Mutating an antibody Fv against an ArsR-family transcriptional regulator from Kutzneria sp.

Target sequence, which may be one domain of the regulator: MRMPAEPASLASVTETALSTAEAEELAHVLRAIADPVRLRLLSLIATHPGGQACVYDLSSEFDLTGPTISHHLKVLRAAGLVGTTRDGNRIHHWVVPASLARLSIALAPKESV

Starting Fv, with VH and VL each numbered sequentially: VH: QVQLVQSGAEVKKPGSSVKVSCKASGYTFTDYDMHWVRQAPGQGLEWMGWILPDEDFYQYNEKFKGRVTITADKSTSTAYMELSSLRSEDTAVYYCAREDDALDYWGQGTTVTVSS VL: DIQMTQSPSSLSASVGDRVTITCKASQNINFFLAWYQQKPGKAPKSLISSADILESGVPSRFSGSGSGTDFTLTISSLQPEDFATYFCQQDLSLPYTFGQGTKVEIK

In silico complex, binder last:
């Protein structure tokens, strides 16, 4: 189930100099994806049939255990990049499109006048 | 059976440091996050930070950043938490805890007393 | 940081009573909430993960419910071994934060 909430904007690197707080917030999000496992997780979730995947679906793609996959998903979730839906005792994950869009906008080149 | 065994109680003076160990057994140490949580006398629980031992990945509660160091030794399946520049308000029981959906196994606790 | 507020701070109950403890988060934490039991001089023990999933070995008289900001731990029939302090904890984001605790005492 998609939540309609407008995500908090991230400050643009190229529009004005970042404050310390703005840099820390952006770095937190960037650290979440600065890892090969987490990049693959995002891609595998986004391309999974139905656009959602649980740890069981994802663990077959890695030589990693369920708890380790859950760790990485928790890092992505904490950064707002992944949402969750429950189906009984299983947690399904999907990539939050607005969060990816915010990150893209934050890093976008400054436009010429 | 999962077991977390912590080092013994410490009495420290203000300004010094303490390093608490947490030896894990009964599971694959590198597969699970290890957390450190403290509890001052008669108080609630306060999260200090975490590490994933295999990745040497860690994050700290900002309250303790600059004073806390969390490490792991994969060869001995032992996690460590070091707190420096100790103050009287750091007097607490310090716990390590493994995470699997929740903090499912806890060490017995290490009492650290900071007094003049 | 996400603040977790429990109520009541303490309660007195008799064996066999139904006990309800509530936990309120300062912002939406979806279902990312755990419950712990702590007896004097002991480490906390995990009871419930993900708001309502009972941990292995925990008696079925314990149950959790809620989502979003409002959560409840229920003990359907209080037993002598259930007199303890109970904590909720959010695990949506770091730092993990705990409620201040609810002490359940013998009436």
């Amino acid at each position: 189930m998609r939540m309609p909430a407008e995500p908090a904007s991230l400050a643009s690197v190229t529009e004005t100099a970042l404050s310390t707080a703005e840099a820390e917030e952006l770095a937190h999000v960037l650290r979440a994806i600065a890892d090969p496992v987490r990049l693959r997780l995002l891609s595998l979730i986004a391309t999974h049939p139905g656009g959602q995947a649980c740890v069981y679906d994802l663990s077959s793609e890695f030589d990693l255990t369920g708890p380790t996959i859950s760790h990485h998903l928790k890092v992505l979730r904490a950064a707002g990049l992944v949402g969750t839906t429950r189906d009984g005792n299983r947690i399904h994950h999907w990539v939050v499109p607005a969060s990816l869009a915010r990150l893209s906008i934050a890093l976008a080149p400054k436009e010429s006048v | 059976q999962v077991q977390l065994v912590q080092s013994g109680a410490e009495v420290k003076k203000p300004g010094s440091s303490v390093k608490v160990s947490c030896k894990a057994s009964g599971y694959t140490f590198t597969d699970y996050d290890m957390h450190w949580v403290r509890q001052a006398p008669g108080q609630g629980l306060e999260w200090m930070g975490w590490i994933l031992p295999d990745e040497d990945f860690y994050q700290y509660n900002e309250k303790f950043k600059g004073r806390v160091t969390i490490t792991a030794d994969k060869s001995t399946s032992t996690a460590y938490m070091e707190l420096s520049s100790l103050r009287s308000e750091d007097t607490a029981v310090y716990y390590c805890a493994r995470e699997d959906d929740a903090l499912d196994y806890w060490g017995q606790g290490t009492t650290v007393t900071v007094s003049s | 940081d996400i603040q977790m507020t429990q109520s009541p701070s303490s309660l007195s109950a008799s064996v066999g009573d139904r006990v309800t403890i509530t936990c309120k988060a300062s912002q939406n934490i979806n279902f990312f909430l755990a419950w712990y039991q702590q007896k004097p001089g002991k480490a906390p023990k995990s009871l419930i993960s993900s708001a309502d999933i009972l941990e292995s070995g925990v008696p079925s008289r314990f149950s959790g419910s809620g989502s979003g900001t409002d959560f409840t731990l229920t003990i359907s029939s209080l037993q002598p071994e259930d007199f303890a302090t109970y904590f909720c904890q959010q695990d949506l984001s770091l730092p993990y934060t705990f409620g201040q605790g609810t002490k359940v005492e013998i009436k």

Every structure and effect described here was predicted by computation, and none was measured.

1. The first design carried VL Phe32Pro in CDR-L1, where the phenylalanine had rested against target Arg77 and Thr84. Were the binder to take on this mutation, the predicted result would be a large loss of binding, so the starting Fv remained the incumbent, the best design so far. No reliable model of the complex emerged. Proline removed the aromatic surface and restricted the loop backbone, and either change could have been responsible.

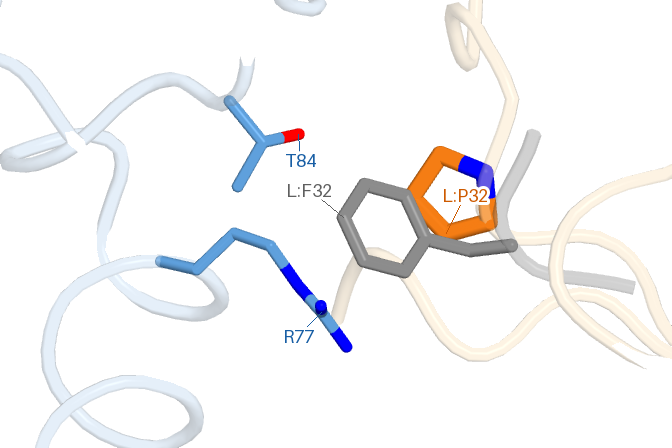
VL Phe32Pro beside target Arg77 and Thr84, with the old side chain in gray, the new one in orange and target residues in blue. Each close-up shows one of several predicted models, with close polar atoms joined by dashes; the discussion ignores those that don't recur across predictions.

2. VL Asp91Trp replaced a CDR-L3 aspartate that had shared a backbone hydrogen bond with target Arg77. In the prediction, the mutation seemed to hurt binding badly, and it was dropped. The Fv could not be placed on the target with any certainty. Perhaps the bulky double ring of tryptophan did not fit this part of the loop.

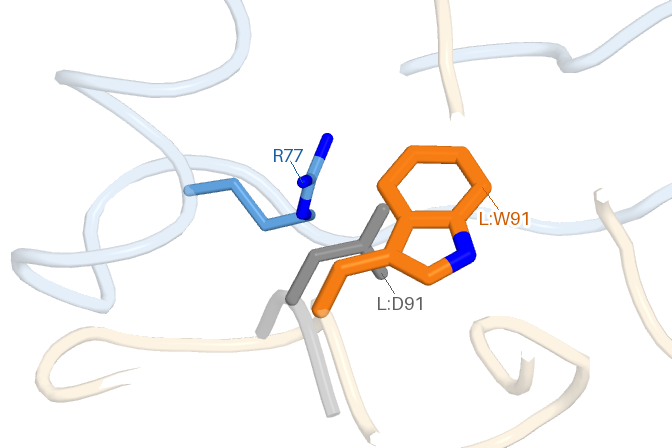
VL Asp91Trp, shown with target Arg77.

3. VL Leu92Asn changed the next residue of CDR-L3, a leucine that had lain against target Arg77. Predicted binding went up relative to the incumbent, and this design took its place. The asparagine only grazed Arg77, so added packing did not explain the gain. A small polar amide may have suited the surroundings of a charged arginine better than a hydrophobic side chain did.

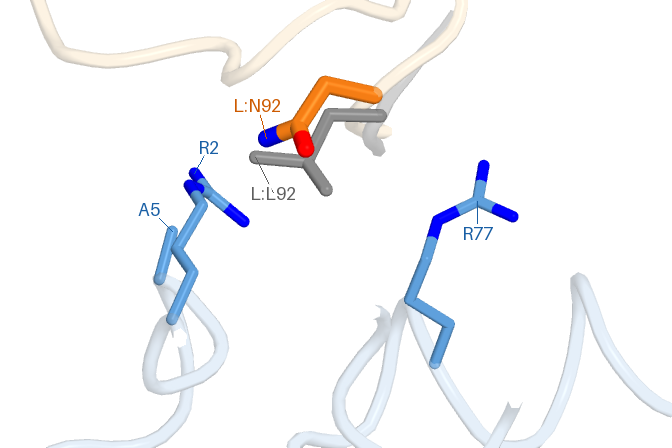
VL Leu92Asn, shown with target Arg2, Ala5 and Arg77.

4. With VL Asn92 carried forward, VH Asp33Glu lengthened an acidic side chain in CDR-H1. The aspartate had packed against target His71, hydrogen-bonded to it, and formed a salt bridge with target Lys74. The mutation greatly weakened predicted binding and was discarded. The model offered no dependable binding arrangement. Since the charge was unchanged, geometry was the likely cause: one extra methylene could have moved the carboxylate away from the spot where it served both partners.

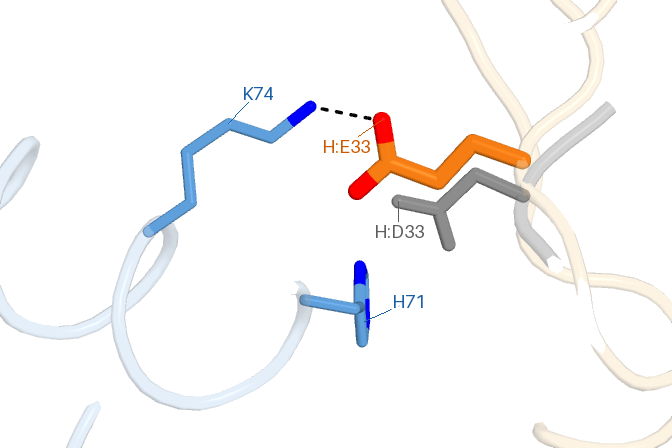
VH Asp33Glu, shown with target His71 and Lys74.

5. VL Asn92Arg put a long, positively charged side chain where asparagine had lightly brushed target Arg77. With it in place, the binder was predicted to fall far short of the incumbent, and Asn92 stayed. No trustworthy contacts could be assigned. Repulsion from Arg77 was a plausible cause, as was crowding by a side chain longer than either leucine or asparagine.

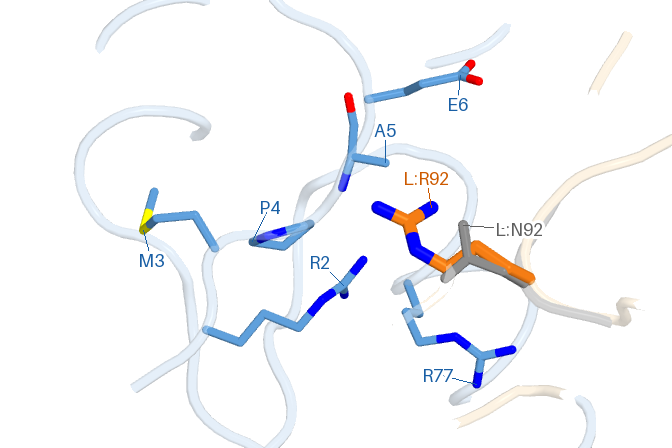
VL Asn92Arg laid onto the earlier design's pose, with target Arg77 and the stretch from Arg2 to Glu6.

6. VH Asp31Leu altered a CDR-H1 residue that had packed against target Thr65 and made backbone hydrogen bonds with target Thr68. The computed effect on binding was strongly detrimental, and the incumbent stood. The prediction did not settle on a convincing complex. Leucine resembles aspartate in its branching but has no polar tip, so it was probably a poorer neighbour for the two threonines.

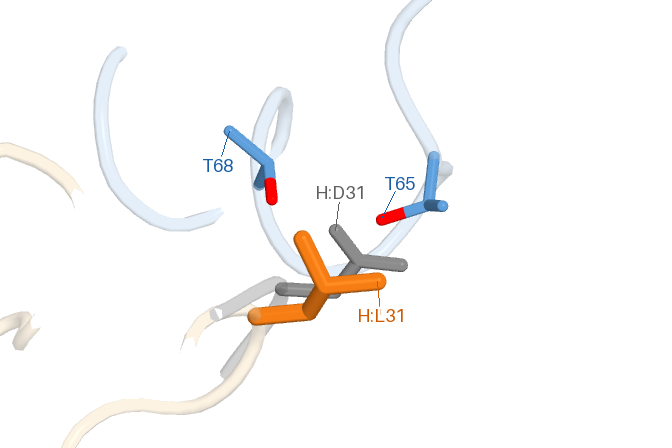
VH Asp31Leu, shown with target Thr65 and Thr68.

7. VL Phe31Trp enlarged a CDR-L1 ring that had sat against target Arg86 and Ile91. Were the binder to adopt it, a loss of binding would be expected, and the phenylalanine was retained. The tryptophan kept both contacts and also reached target Thr84 and Thr85, but neighbouring VL Asn30 lost its hydrogen bond to Thr84. The larger ring may have gained its extra packing by displacing a useful polar interaction.

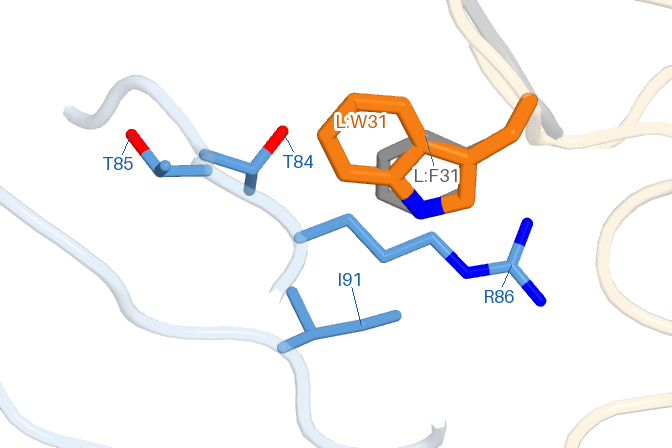
VL Phe31Trp, shown with target Thr84, Thr85, Arg86 and Ile91.

8. VL Asn30Gln extended that neighbouring asparagine, which had hydrogen-bonded to target Thr84 and leaned on target Arg2. Predicted binding was roughly flat against the incumbent, and the mutation was not carried forward. Glutamine preserved the bond to Thr84 but no longer packed against Arg2. This suggested that either amide could reach the threonine and that the Arg2 contact mattered little.

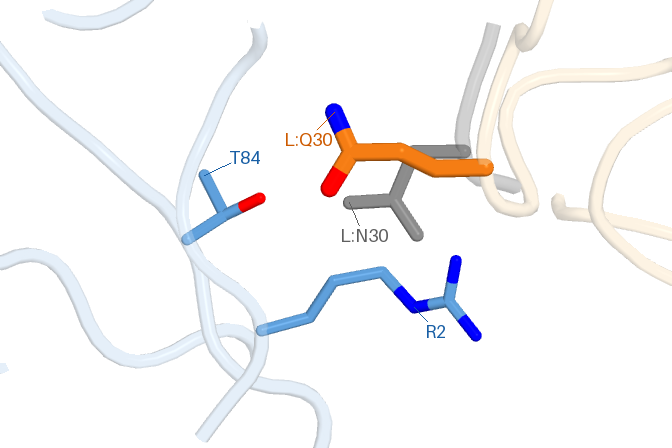
VL Asn30Gln, shown with target Arg2 and Thr84.

9. VH Tyr32Asn removed a CDR-H1 ring that had packed against target Pro67. The mutation had essentially no effect on modelled binding, so the incumbent kept its tyrosine. Asparagine scarcely reached Pro67. Elsewhere, VH Phe57 gained packing with target Arg38 and VH Glu99 with target Lys74, while VH Glu55 lost its packing with target His72. Either the ring had contributed little, or these adjustments made up for its absence.

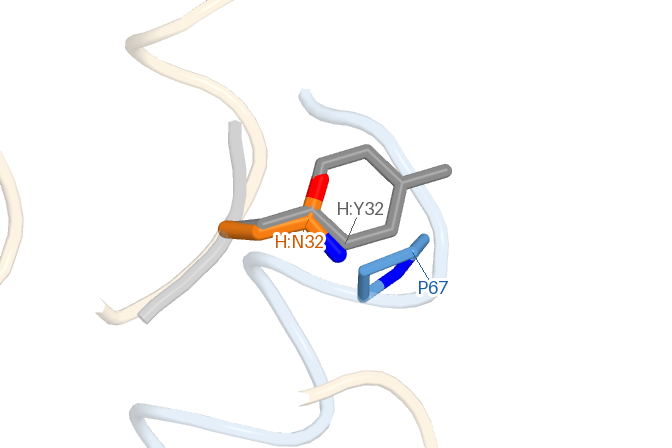
VH Tyr32Asn, shown with target Pro67.

10. VH Tyr58Gln changed a CDR-H2 residue that had made no consistent contact with the target. In the model, it seemed to hurt binding, and it was set aside. Glutamine made no lasting contact either, although on the other chain VL Asn30 lost its hydrogen bond to target Thr84. Local contacts did not explain the result; the tyrosine may have helped indirectly, by supporting its loop or the angle at which the Fv met the target.

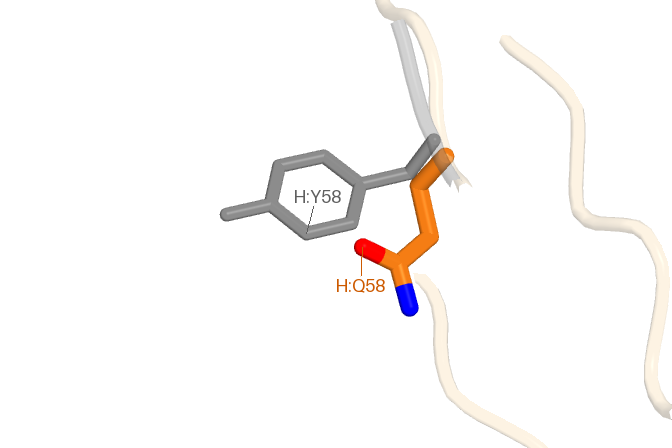
VH Tyr58Gln, with no target residue near enough to be drawn.

11. VH Leu52Ala cut a CDR-H2 side chain back to a methyl group where leucine had pressed against target His71. With alanine in place, the binder underperformed the incumbent by a wide margin in the prediction, and the mutation was rejected. Its position on the target was left unresolved. The likely reason was a gap beside His71 that leucine had filled.

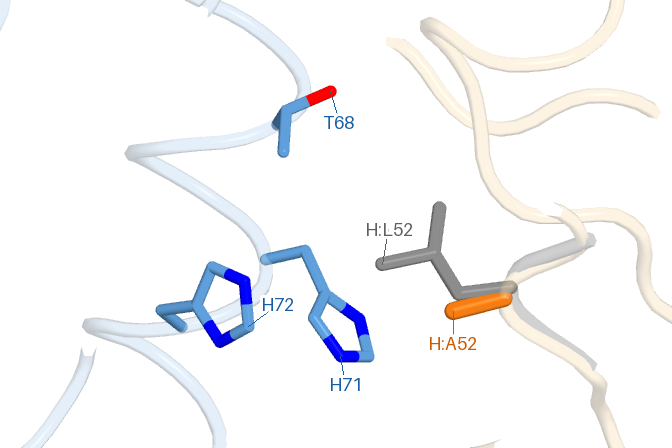
VH Leu52Ala laid onto the earlier design's pose, with target Thr68, His71 and His72.

12. VH Leu52Ile exchanged the same leucine, the packing partner of target His71, for its isomer. The effect on predicted binding was severely detrimental, and the incumbent was unchanged. Again there was no credible complex to inspect. Isoleucine matches leucine in size and is similarly hydrophobic, but branches closer to the backbone, so the result suggested that shape mattered here as well as volume.

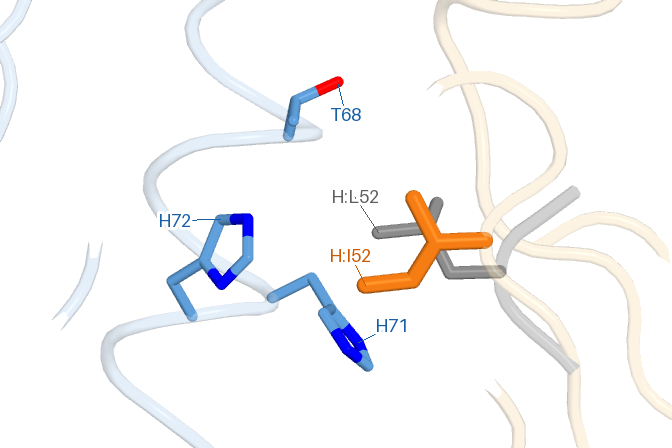
VH Leu52Ile, shown with target Thr68, His71 and His72.

13. VH Leu52Phe placed an aromatic ring where leucine had met target His71. Were the binder to take on this mutation, the computed result would be an improvement in binding, and the design became the incumbent. Phenylalanine packed against both His71 and target Thr68. Nearby, VH Glu55 gained a salt bridge with target Arg38 and stopped packing against target His72, while VH Phe57 lost its packing with His71. A flat ring with longer reach, free of isoleucine's early branch, probably covered this helical surface better than the three aliphatic side chains, though the shifts around it may also have contributed.

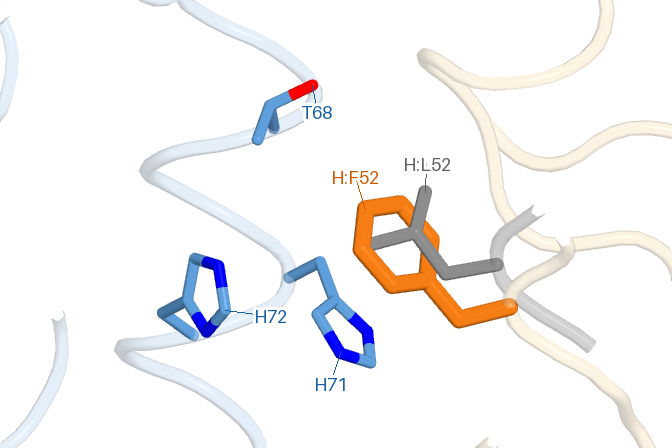
VH Leu52Phe, shown with target Thr68, His71 and His72.

14. VL Asp91Tyr was made on the incumbent carrying VH Phe52 and VL Asn92, in which the aspartate had only faint contact with target Arg77. The mutation seemed not to matter for predicted binding and was not kept. Tyrosine likewise just skimmed Arg77, and VL Tyr96 lost its hydrogen bond to target Lys74. The position apparently could do without a negative charge and could accept a ring. The earlier loss with tryptophan may therefore have reflected its particular bulk, or the different design in which it was tried.

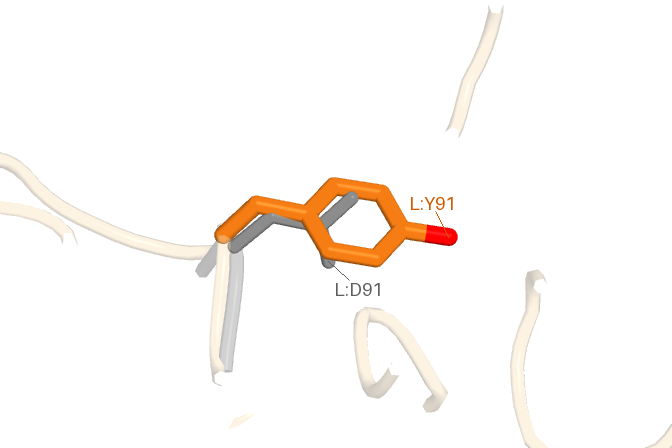
VL Asp91Tyr, with no target residue close enough to appear.

15. VH Asp31Leu was tried again, now alongside VH Phe52. Here the aspartate had both packed against and hydrogen-bonded to target Thr65, in addition to its backbone hydrogen bonds with target Thr68. The mutation weakened predicted binding, and Asp31 was retained. Leucine kept some backbone hydrogen bonding with Thr68, but the bond joining the two backbones disappeared, as did the contacts with Thr65. Losses in both backgrounds supported the inference that a polar side chain helped seat this loop against the threonines.

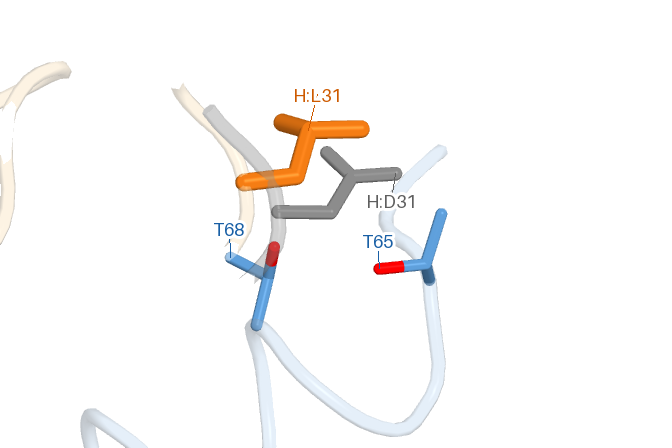
VH Asp31Leu, drawn beside target Thr65 and Thr68.

16. VH Glu55Asp shortened a CDR-H2 side chain that had formed a salt bridge with target Arg38 while lying near the like charge of target Asp35. Predicted binding rose relative to the incumbent, and the mutation was kept. The aspartate was still close to Asp35 and no longer bridged to Arg38, and VL Tyr96 lost its hydrogen bond to target Lys74. These contacts did not account for the gain. The shorter side chain may have fitted the loop more easily, but that remained a conjecture.

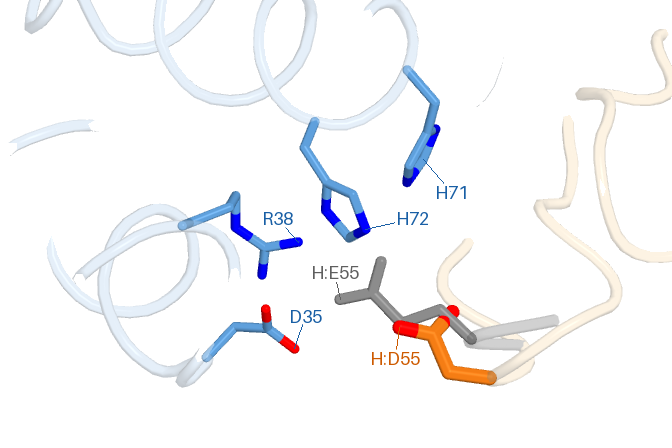
VH Glu55Asp, shown with target Asp35, Arg38, His71 and His72.

The best design overall combined VL Leu92Asn, VH Leu52Phe and VH Glu55Asp. It was predicted to bind far better than the starting Fv, and its interface was modelled with confidence.

Final design: VH: QVQLVQSGAEVKKPGSSVKVSCKASGYTFTDYDMHWVRQAPGQGLEWMGWIFPDDDFYQYNEKFKGRVTITADKSTSTAYMELSSLRSEDTAVYYCAREDDALDYWGQGTTVTVSS VL: DIQMTQSPSSLSASVGDRVTITCKASQNINFFLAWYQQKPGKAPKSLISSADILESGVPSRFSGSGSGTDFTLTISSLQPEDFATYFCQQDNSLPYTFGQGTKVEIK

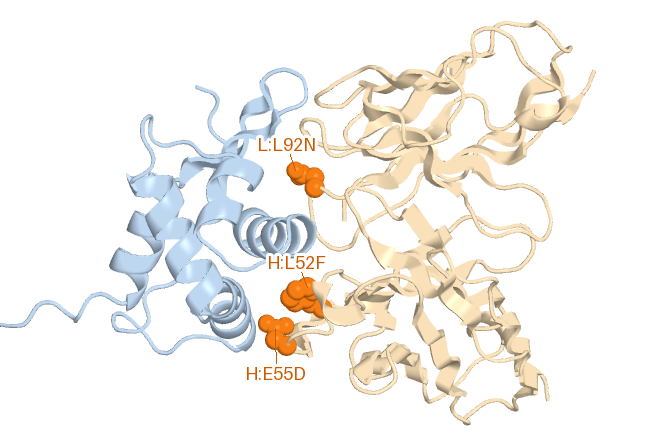
The whole final complex, with the target in pale blue, the binder in pale orange and the side chains that differ from the start as orange spheres.

On the VH side, the predictions favored a close fit to the helical surface bearing target Thr68, His71 and Lys74. That meant a short acid at VH 33 to engage both His71 and Lys74, phenylalanine at VH 52 to cover Thr68 and His71, and aspartate at VH 31 beside target Thr65 and Thr68. Aspartate was also preferred to glutamate at VH 55, for unclear reasons. VH Trp50 packed against His71 and Lys74, VH Glu99 paired with Lys74, and VH Phe57 lay against target Arg31 and Val75, although none of these three was tested by mutation.

On the VL side, the predictions favored phenylalanines at positions 31 and 32 over the patch formed by target Arg77, Thr84, Arg86 and Ile91. An amide of either length served at VL 30 to bond with Thr84, and the small, neutral asparagine did best at VL 92, where the final model showed a backbone hydrogen bond with Arg77. VL Ser50 and VL Asp52, both untested, engaged Arg86 through a backbone hydrogen bond and a salt bridge, respectively.

The models tolerated asparagine at VH 32 and tyrosine at VL 91. They disfavored leucine at VH 31, a longer acid at VH 33, a small or beta-branched residue at VH 52, glutamine in place of VH Tyr58, proline at VL 32, tryptophan at VL 31 or VL 91, and arginine at VL 92 next to target Arg77. Overall, they favored side chains whose length, shape and polarity suited the local surface, and extra contacts alone did not ensure better predicted binding.